Binder substitutions at the interface with a bacterial NUDIX hydrolase

Target, a bacterial NUDIX hydrolase: MYFNLFLKHKKNLIHYLIISISFKNIMKKPLYYYNQSAVIPFRRTENKTEVLLITSRKKKKWIIPKGIVEPDLLPSESAVKEAFEEAGVRGKISENSIGNYNQKKWGGLCNVKVYLMEVNVLFETWPEDFRDRKWVSIDDAPDQIDNQGLKKIITKLKSKHD

Starting design, a 68-residue minibinder: MNGQLRAFLERHPEEKAFYEFLSEKYGYSEEEALRILKDDFAEETGMSPEEVDELFAKLERMYREENQ

In silico complex, binder last:
Amino acid sequence: MYFNLFLKHKKNLIHYLIISISFKNIMKKPLYYYNQSAVIPFRRTENKTEVLLITSRKKKKWIIPKGIVEPDLLPSESAVKEAFEEAGVRGKISENSIGNYNQKKWGGLCNVKVYLMEVNVLFETWPEDFRDRKWVSIDDAPDQIDNQGLKKIITKLKSKHD
Amino acid sequence: MNGQLRAFLERHPEEKAFYEFLSEKYGYSEEEALRILKDDFAEETGMSPEEVDELFAKLERMYREENQ
């Protein structure tokens, strides 16, 4: 029963739902929310290349680290930040994006610039270590991805590394 | 600003608009808004309230260490 919890916060479930619905349906997001960056972390071992995938917050999908590009950051700097925060990695990020894709969110269409990162540090604890992460061969990675735009980027990357 | 709130919003900039909405439209204090943000995060991730409290405390410690 959530009743005592909501009384503790001076709100009940109905007020919370109304506030959340109002924000979702009425509140316009700042324009920069729709410009995002992401990173494909990779490593090479012998003759194979692997990419690092992480779970979405609900653990329903395998994705790559991504987030909004705050006004004070370059897209590549934002991608480095997200690589650490979401996936617990650091490394050398590509100078230029390798592609972009679109994703529906916040009632609009986000454009996501994608970078590469050659991973040289894999942390055992990181800000969002509630997420799972896994290394997947670059050959298998497209099959793990639901977003068609991202799948195309990884597929193109796969053909260039063969 | 409340230390946990600052640390959380620094790592989750997409939540800044929601915090501003809570503060400006509904007049919530930082403490009240923080509780709402924690509850919303718990629902989104499926984490228990205790796990979310531990996460927010971890984020505050990491923020302080990064900004010493």

All structures and binding changes are computed predictions, not measurements.

1. Variant p.Phe21Tyr + p.Tyr28His shows enhanced predicted binding over the starting design. On binder helix 2, Tyr21 retains packing against target Phe23 and Met27 but releases Ile19, while loop residue 28 moves from target Ile19 to Tyr16. Binder Phe18 takes up Ile19, and Glu44 gains a salt bridge to target Lys24. This variant becomes the reference.

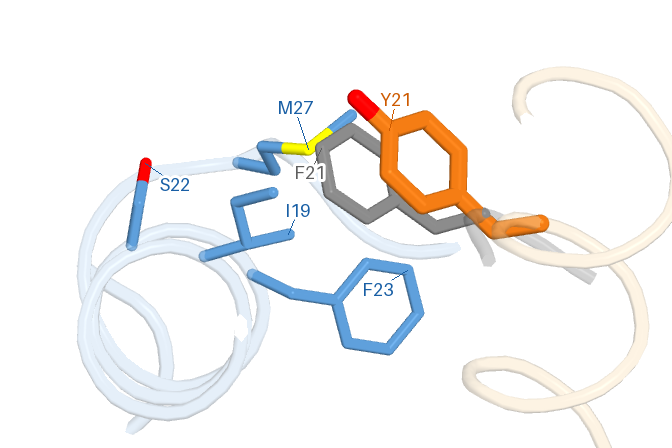
Substitution p.Phe21Tyr near target Ile19, Phe23 and Met27, with the old side chain gray, the new orange and target residues blue. Only one of the repeated predictions is pictured each time, with dashes for its possible hydrogen bonds; the description keeps to bonds found in a majority of the models.

2. Combining p.Glu14Tyr + p.Lys58Phe + p.Leu59Ile severely compromises predicted affinity, and no reliable pose emerges. In the reference, binder Glu14 pairs with target Lys105, while helix 4 Lys58 pairs with target Asp129 and hydrogen-bonds to the Trp126 and Pro127 backbone. Aromatic replacements cannot form either salt bridge, a plausible cause.

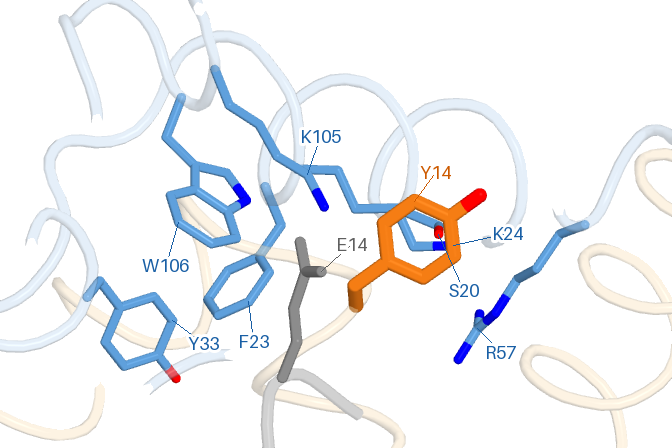
Substitution p.Glu14Tyr, overlaid on the earlier pose, near target Arg57, Lys105 and Trp106.

3. For p.Tyr26Glu + p.Asp39Phe + p.Glu44Asp, predicted binding moves upward. On binder helix 3, Phe39 extends packing from target Leu13 to Tyr16 and Leu17, a hydrophobic surface that probably suits a ring better than a carboxylate. Asp44 keeps the target Arg57 salt bridge, loses that to Lys24 and adds a backbone hydrogen bond with Lys58. Position 26 largely releases target Ile19. All three are carried forward.

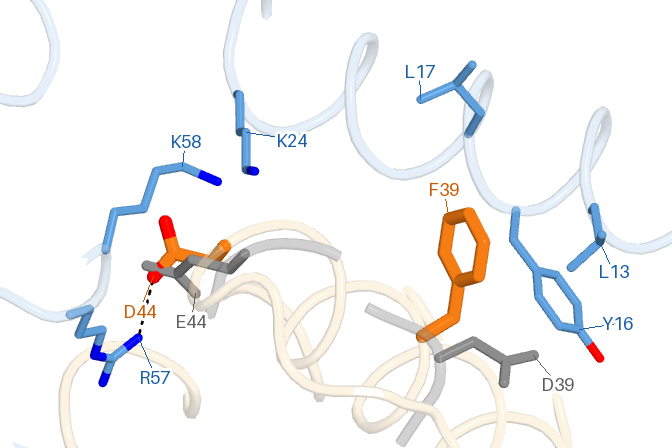
Substitutions p.Glu44Asp and p.Asp39Phe near target Leu13, Tyr16, Leu17, Arg57 and Lys58.

4. Variant p.Arg11Lys + p.Phe18Arg + p.Tyr21Ile has greatly diminished predicted binding and no dependable pose. Binder Phe18 and Tyr21 had both packed against target Phe23, so replacing both rings may dismantle that hydrophobic contact. On helix 1, lysine preserves the charge with which Arg11 engaged target Glu85.

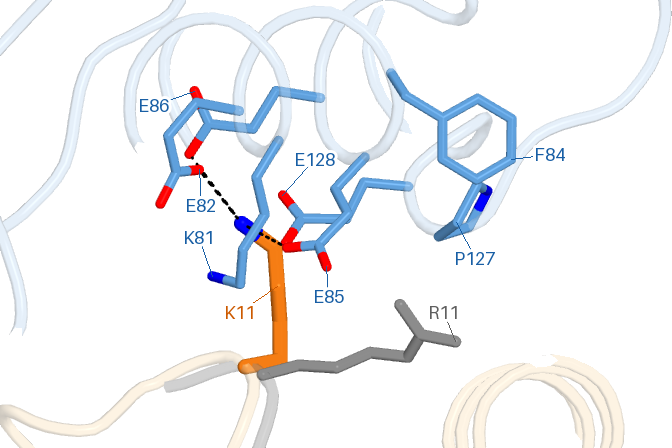
Substitution p.Arg11Lys near target Glu85 and Pro127.

5. The substitutions p.Glu32Leu + p.Ile36Gly + p.Leu55Glu sharply reduce predicted affinity, leaving the pose unresolved. Binder Glu32 had hydrogen-bonded to target Tyr16, Ile36 packed against it, and Leu55 met target Phe130. Glycine may destabilize helix 3, and Glu55 brings negative charge toward an already acidic target loop.

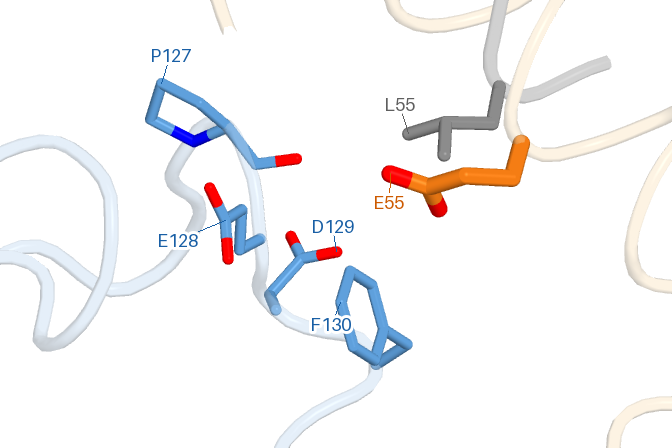
Substitution p.Leu55Glu near target Glu128, Asp129 and Phe130.

6. With p.Glu14Gln + p.Phe39Glu + p.Leu55Phe, predicted binding is essentially level. Binder Gln14 exchanges bonds to target Tyr33 and Arg57 for a Lys105 hydrogen bond and Trp106 packing. Glu39 gives up most hydrophobic contact, whereas Phe55 reaches target Glu128 as well as Phe130. Gains and losses may cancel; the reference stands.

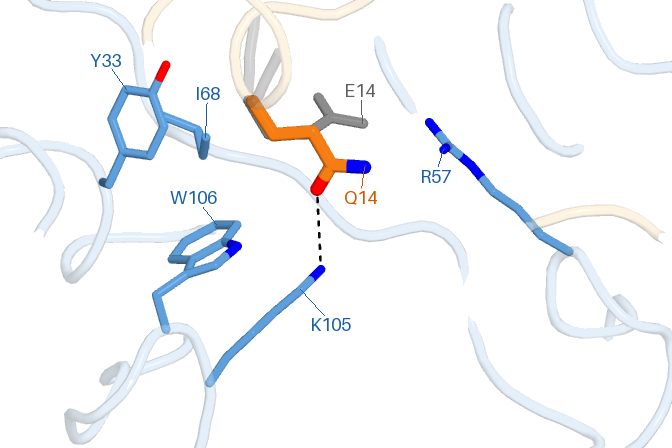
Substitution p.Glu14Gln near target Arg57, Lys105 and Trp106.

7. Variant p.Glu14Asp + p.Tyr21His + p.Phe41Ala shows much weaker predicted binding, without a credible pose. Alanine removes the helix 3 ring that lay against target Arg57 and Phe130, and histidine offers target Phe23 and Met27 a smaller, more polar partner. Asp14 shortens an acid that paired with Arg57. Their effects are not separated.

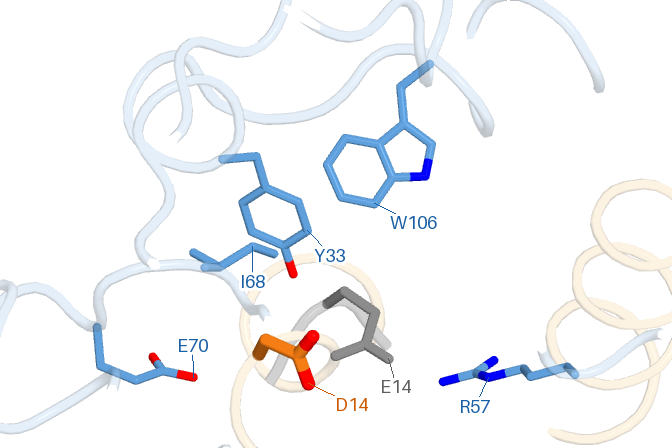
Substitution p.Glu14Asp near target Tyr33 and Arg57.

8. Introducing p.His28Tyr + p.Arg35Glu + p.Leu55Tyr boosts predicted affinity. The restored binder Tyr28 packs against target Ile19, which histidine only grazed, and hydrogen-bonds to His15. Tyr55 keeps the target Phe130 contact, now ring against ring, while position 35 mostly withdraws from target Tyr16. Either tyrosine could contribute, and the variant becomes the reference.

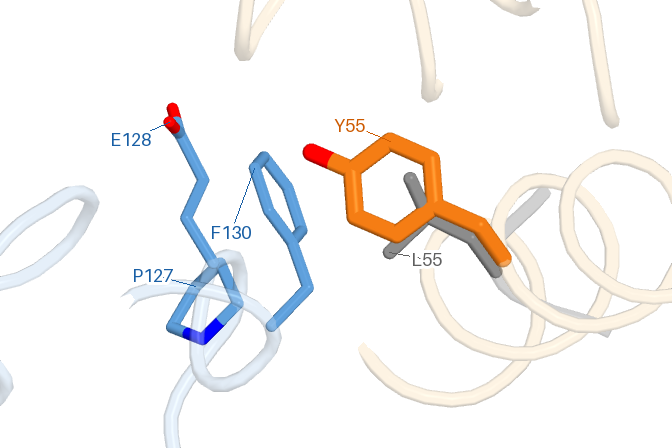
Substitution p.Leu55Tyr near target Pro127, Glu128 and Phe130.

9. For p.Asp44Met + p.Met47Leu + p.Met62Leu, predicted binding falls steeply. Binder Met44 cannot maintain the salt bridge to target Arg57 and scarcely reaches this basic loop. Leu47 still meets target Phe130, but Leu62 retains only Pro127, losing Phe84. The missing acid is a likely contributor, alongside reduced helix 4 packing.

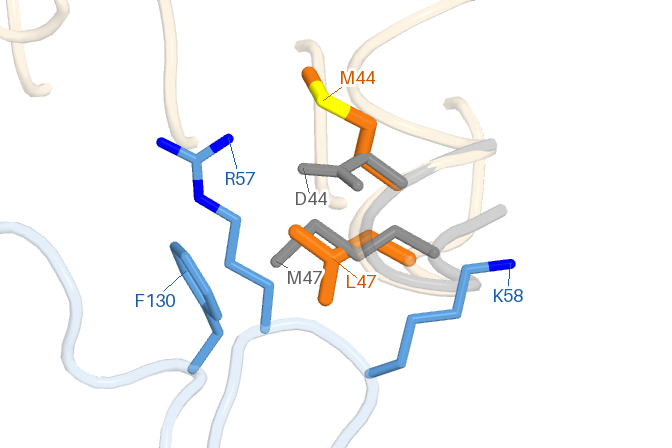
Substitutions p.Asp44Met and p.Met47Leu near target Arg57, Lys58 and Phe130.

10. Variant p.Phe18Tyr + p.Lys58Asn displays strongly diminished predicted binding and cannot be placed with confidence. Tyr18 adds a hydroxyl where binder Phe18 packed against target Ile19, Ser20 and Phe23. Short, neutral Asn58 cannot reproduce the lysine's salt bridge to target Asp129 and may fall short of the neighboring backbone.

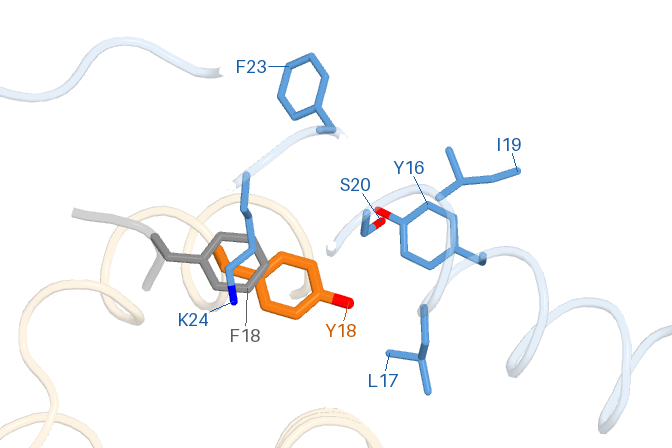
Substitution p.Phe18Tyr near target Ile19, Ser20 and Phe23.

11. The pair p.His12Tyr + p.Leu22Phe heavily compromises predicted affinity. In the binder's first loop, Tyr12 hydrogen-bonds to target Glu128 in place of Arg57, and Phe22 gains packing against target Ile19. The pose shifts, and binder Glu14 also loses Arg57, suggesting that the larger rings disturb the polar contacts.

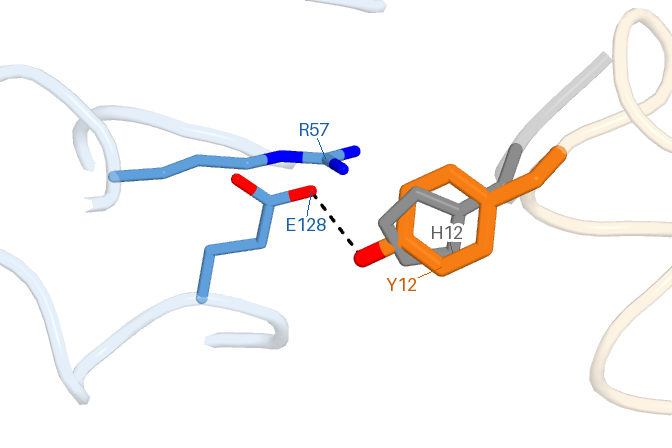
Substitution p.His12Tyr near target Arg57 and Glu128.

12. With p.Phe18Trp + p.Pro49Ala, predicted binding rises. Binder Trp18 keeps target Ser20 and Phe23, releases Ile19 and adds Lys24 and Met27. In the shifted pose, binder Glu15 pairs with Lys24 and Glu43 packs against target Ile21, although Phe39 leaves Leu13 and Tyr16. Ala49 makes no consistent target contact, so the broad indole is the likelier cause, though it is not isolated. This variant is the new reference.

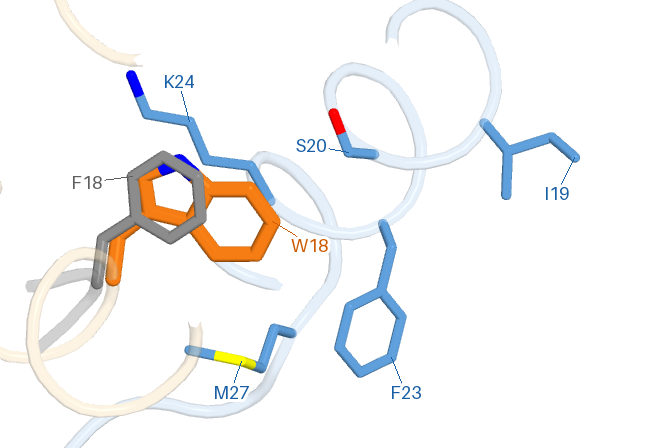
Substitution p.Phe18Trp near target Ser20, Phe23, Lys24 and Met27.

13. Variant p.Glu15Gln + p.Trp18Glu + p.Met62Ile shows greatly diminished predicted binding. Binder Glu18 retains only target Phe23, and Ile62 hardly reaches target Pro127. The pose moves, and target Lys24 loses its salt bridges to binder positions 15 and 40. Lost aromatic surface and lost charge pairing probably both matter.

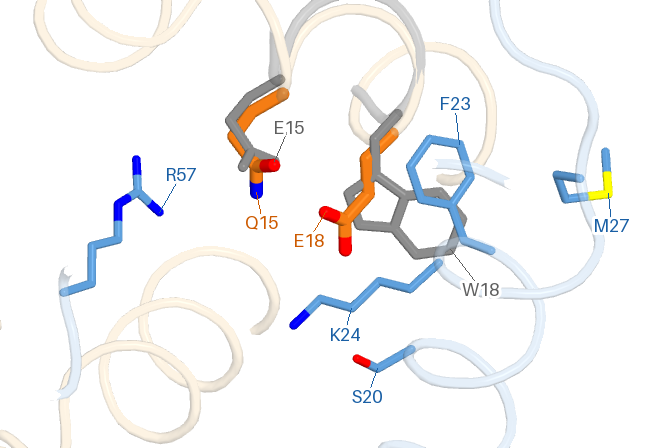
Substitutions p.Trp18Glu and p.Glu15Gln near target Phe23, Lys24 and Met27.

14. The substitutions p.Glu15Val + p.Phe41Val + p.Met47Asn drastically lower predicted affinity, and no trustworthy pose remains. Binder Val15 cannot pair with target Lys24. Phe41 and loop residue Met47 had both packed against target Phe130, which smaller or more polar replacements probably cover poorly.

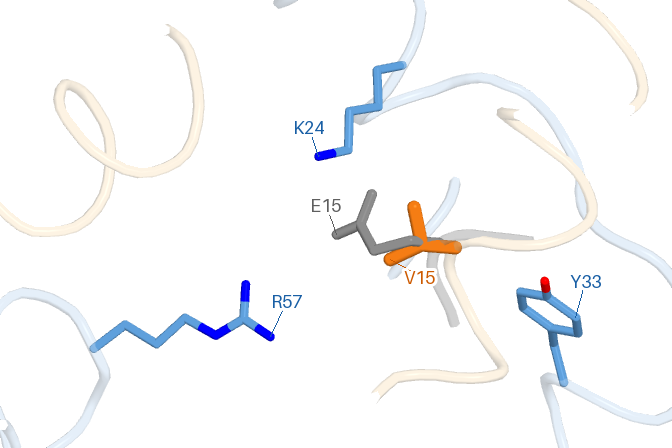
Substitution p.Glu15Val, overlaid on the earlier pose, near target Lys24 and Arg57.

15. For p.Glu43Arg + p.Asp44Asn, predicted binding drops markedly. Binder Asn44 loses the salt bridges to target Lys24 and Arg57, Arg43 leaves target Ile21, and the pose shifts. Because asparagine is similar in size to aspartate, the result suggests that this basic region needs negative charge from helix 3.

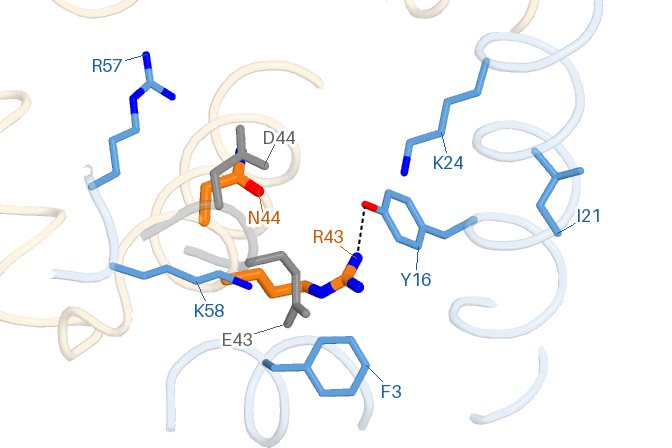
Substitutions p.Asp44Asn and p.Glu43Arg near target Ile21, Lys24, Arg57 and Lys58.

16. Variant p.Asp40Thr + p.Tyr55Phe has diminished predicted binding. Binder Thr40 touches target Lys24 but no longer forms a salt bridge, and His12 switches its hydrogen bond from target Arg57 to Glu128. Phe55 preserves packing against Glu128 and Phe130, making the lost acid the more evident explanation.

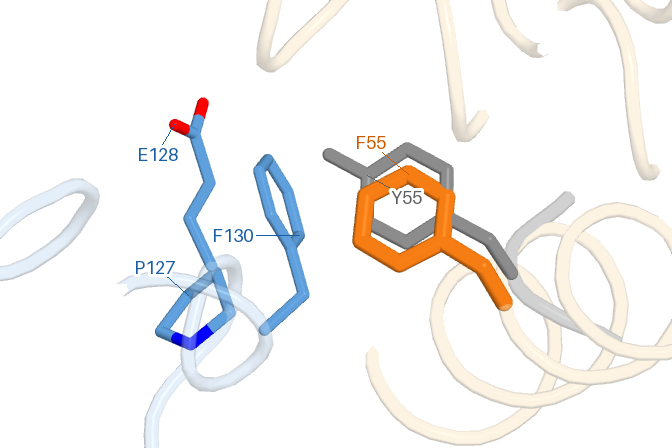
Substitution p.Tyr55Phe near target Glu128 and Phe130.

17. The pair p.Glu14Gln + p.Trp18Tyr severely compromises predicted affinity. Binder Gln14 loses target Arg57 and Ile68, while Tyr18 keeps target Ser20 and Lys24 but loses Phe23 and Met27. Gln14 was tolerated in variant 6, whereas Tyr18 also accompanied the decline in variant 10, pointing tentatively to position 18.

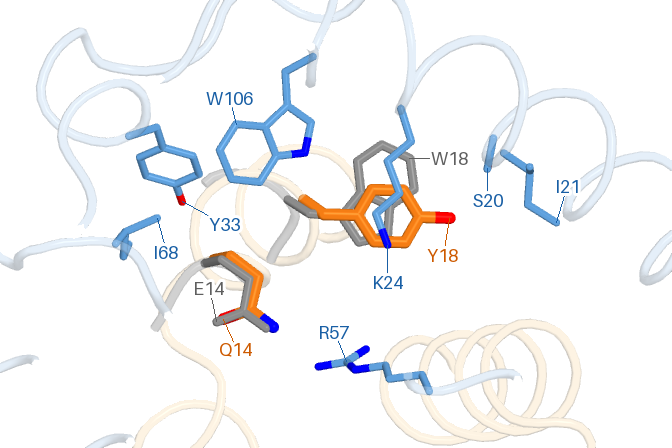
Substitutions p.Trp18Tyr and p.Glu14Gln near target Ser20, Lys24, Arg57 and Trp106.

18. With p.Glu14Asp + p.Glu35Gln, predicted binding is about unchanged, and the reference is retained. Binder Asp14 loses the target Arg57 salt bridge but keeps Tyr33, Ile68 and Trp106; position 35 had little contact to lose. That bridge thus appears dispensable here, suggesting that positions 21 or 41 drove the decline in variant 7.

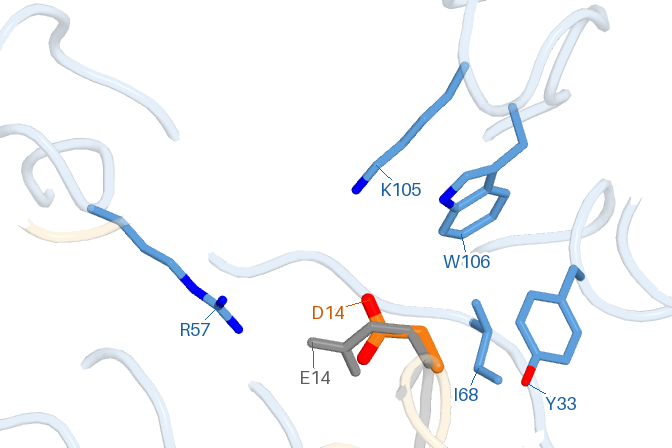
Substitution p.Glu14Asp near target Tyr33, Arg57, Ile68 and Trp106.

Variant 12 is the best overall, with a confidently modelled interface and far better predicted binding than the start. It carries p.Phe18Trp + p.Phe21Tyr + p.Tyr26Glu + p.Arg35Glu + p.Asp39Phe + p.Glu44Asp + p.Pro49Ala + p.Leu55Tyr.

Final sequence: MNGQLRAFLERHPEEKAWYEYLSEKEGYSEEEALEILKFDFAEDTGMSAEEVDEYFAKLERMYREENQ

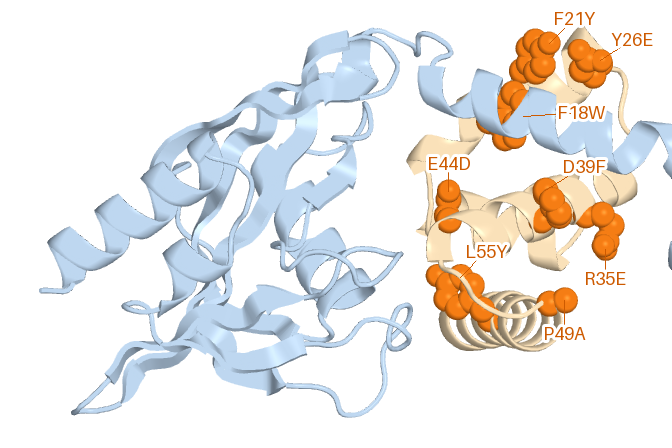
The final complex, with the target pale blue, the binder pale orange and side chains that differ from the start as orange spheres.

The predictions favor a binder that covers two hydrophobic sites: Trp18 and Tyr21 against target Phe23 and Met27, and Phe41, Met47 and an aromatic residue at 55 around target Phe130. They also favor acids at binder positions 15, 40 and 44, facing target Lys24 and, for 44, Arg57. Binder Lys58 supplies the opposite charge for target Asp129, beside Met62 on Pro127. Binder residues 10 to 17 retain a network of polar contacts, although position 14 can tolerate aspartate or glutamine, and Phe39 adds useful-looking but apparently replaceable packing.

Because every variant combines substitutions, these assignments remain inferences. The predictions argue against neutralizing the acids facing target Lys24, replacing binder Lys58, shrinking binder Phe41, putting tyrosine or a charged residue at 18, or enlarging positions 12 and 22 together.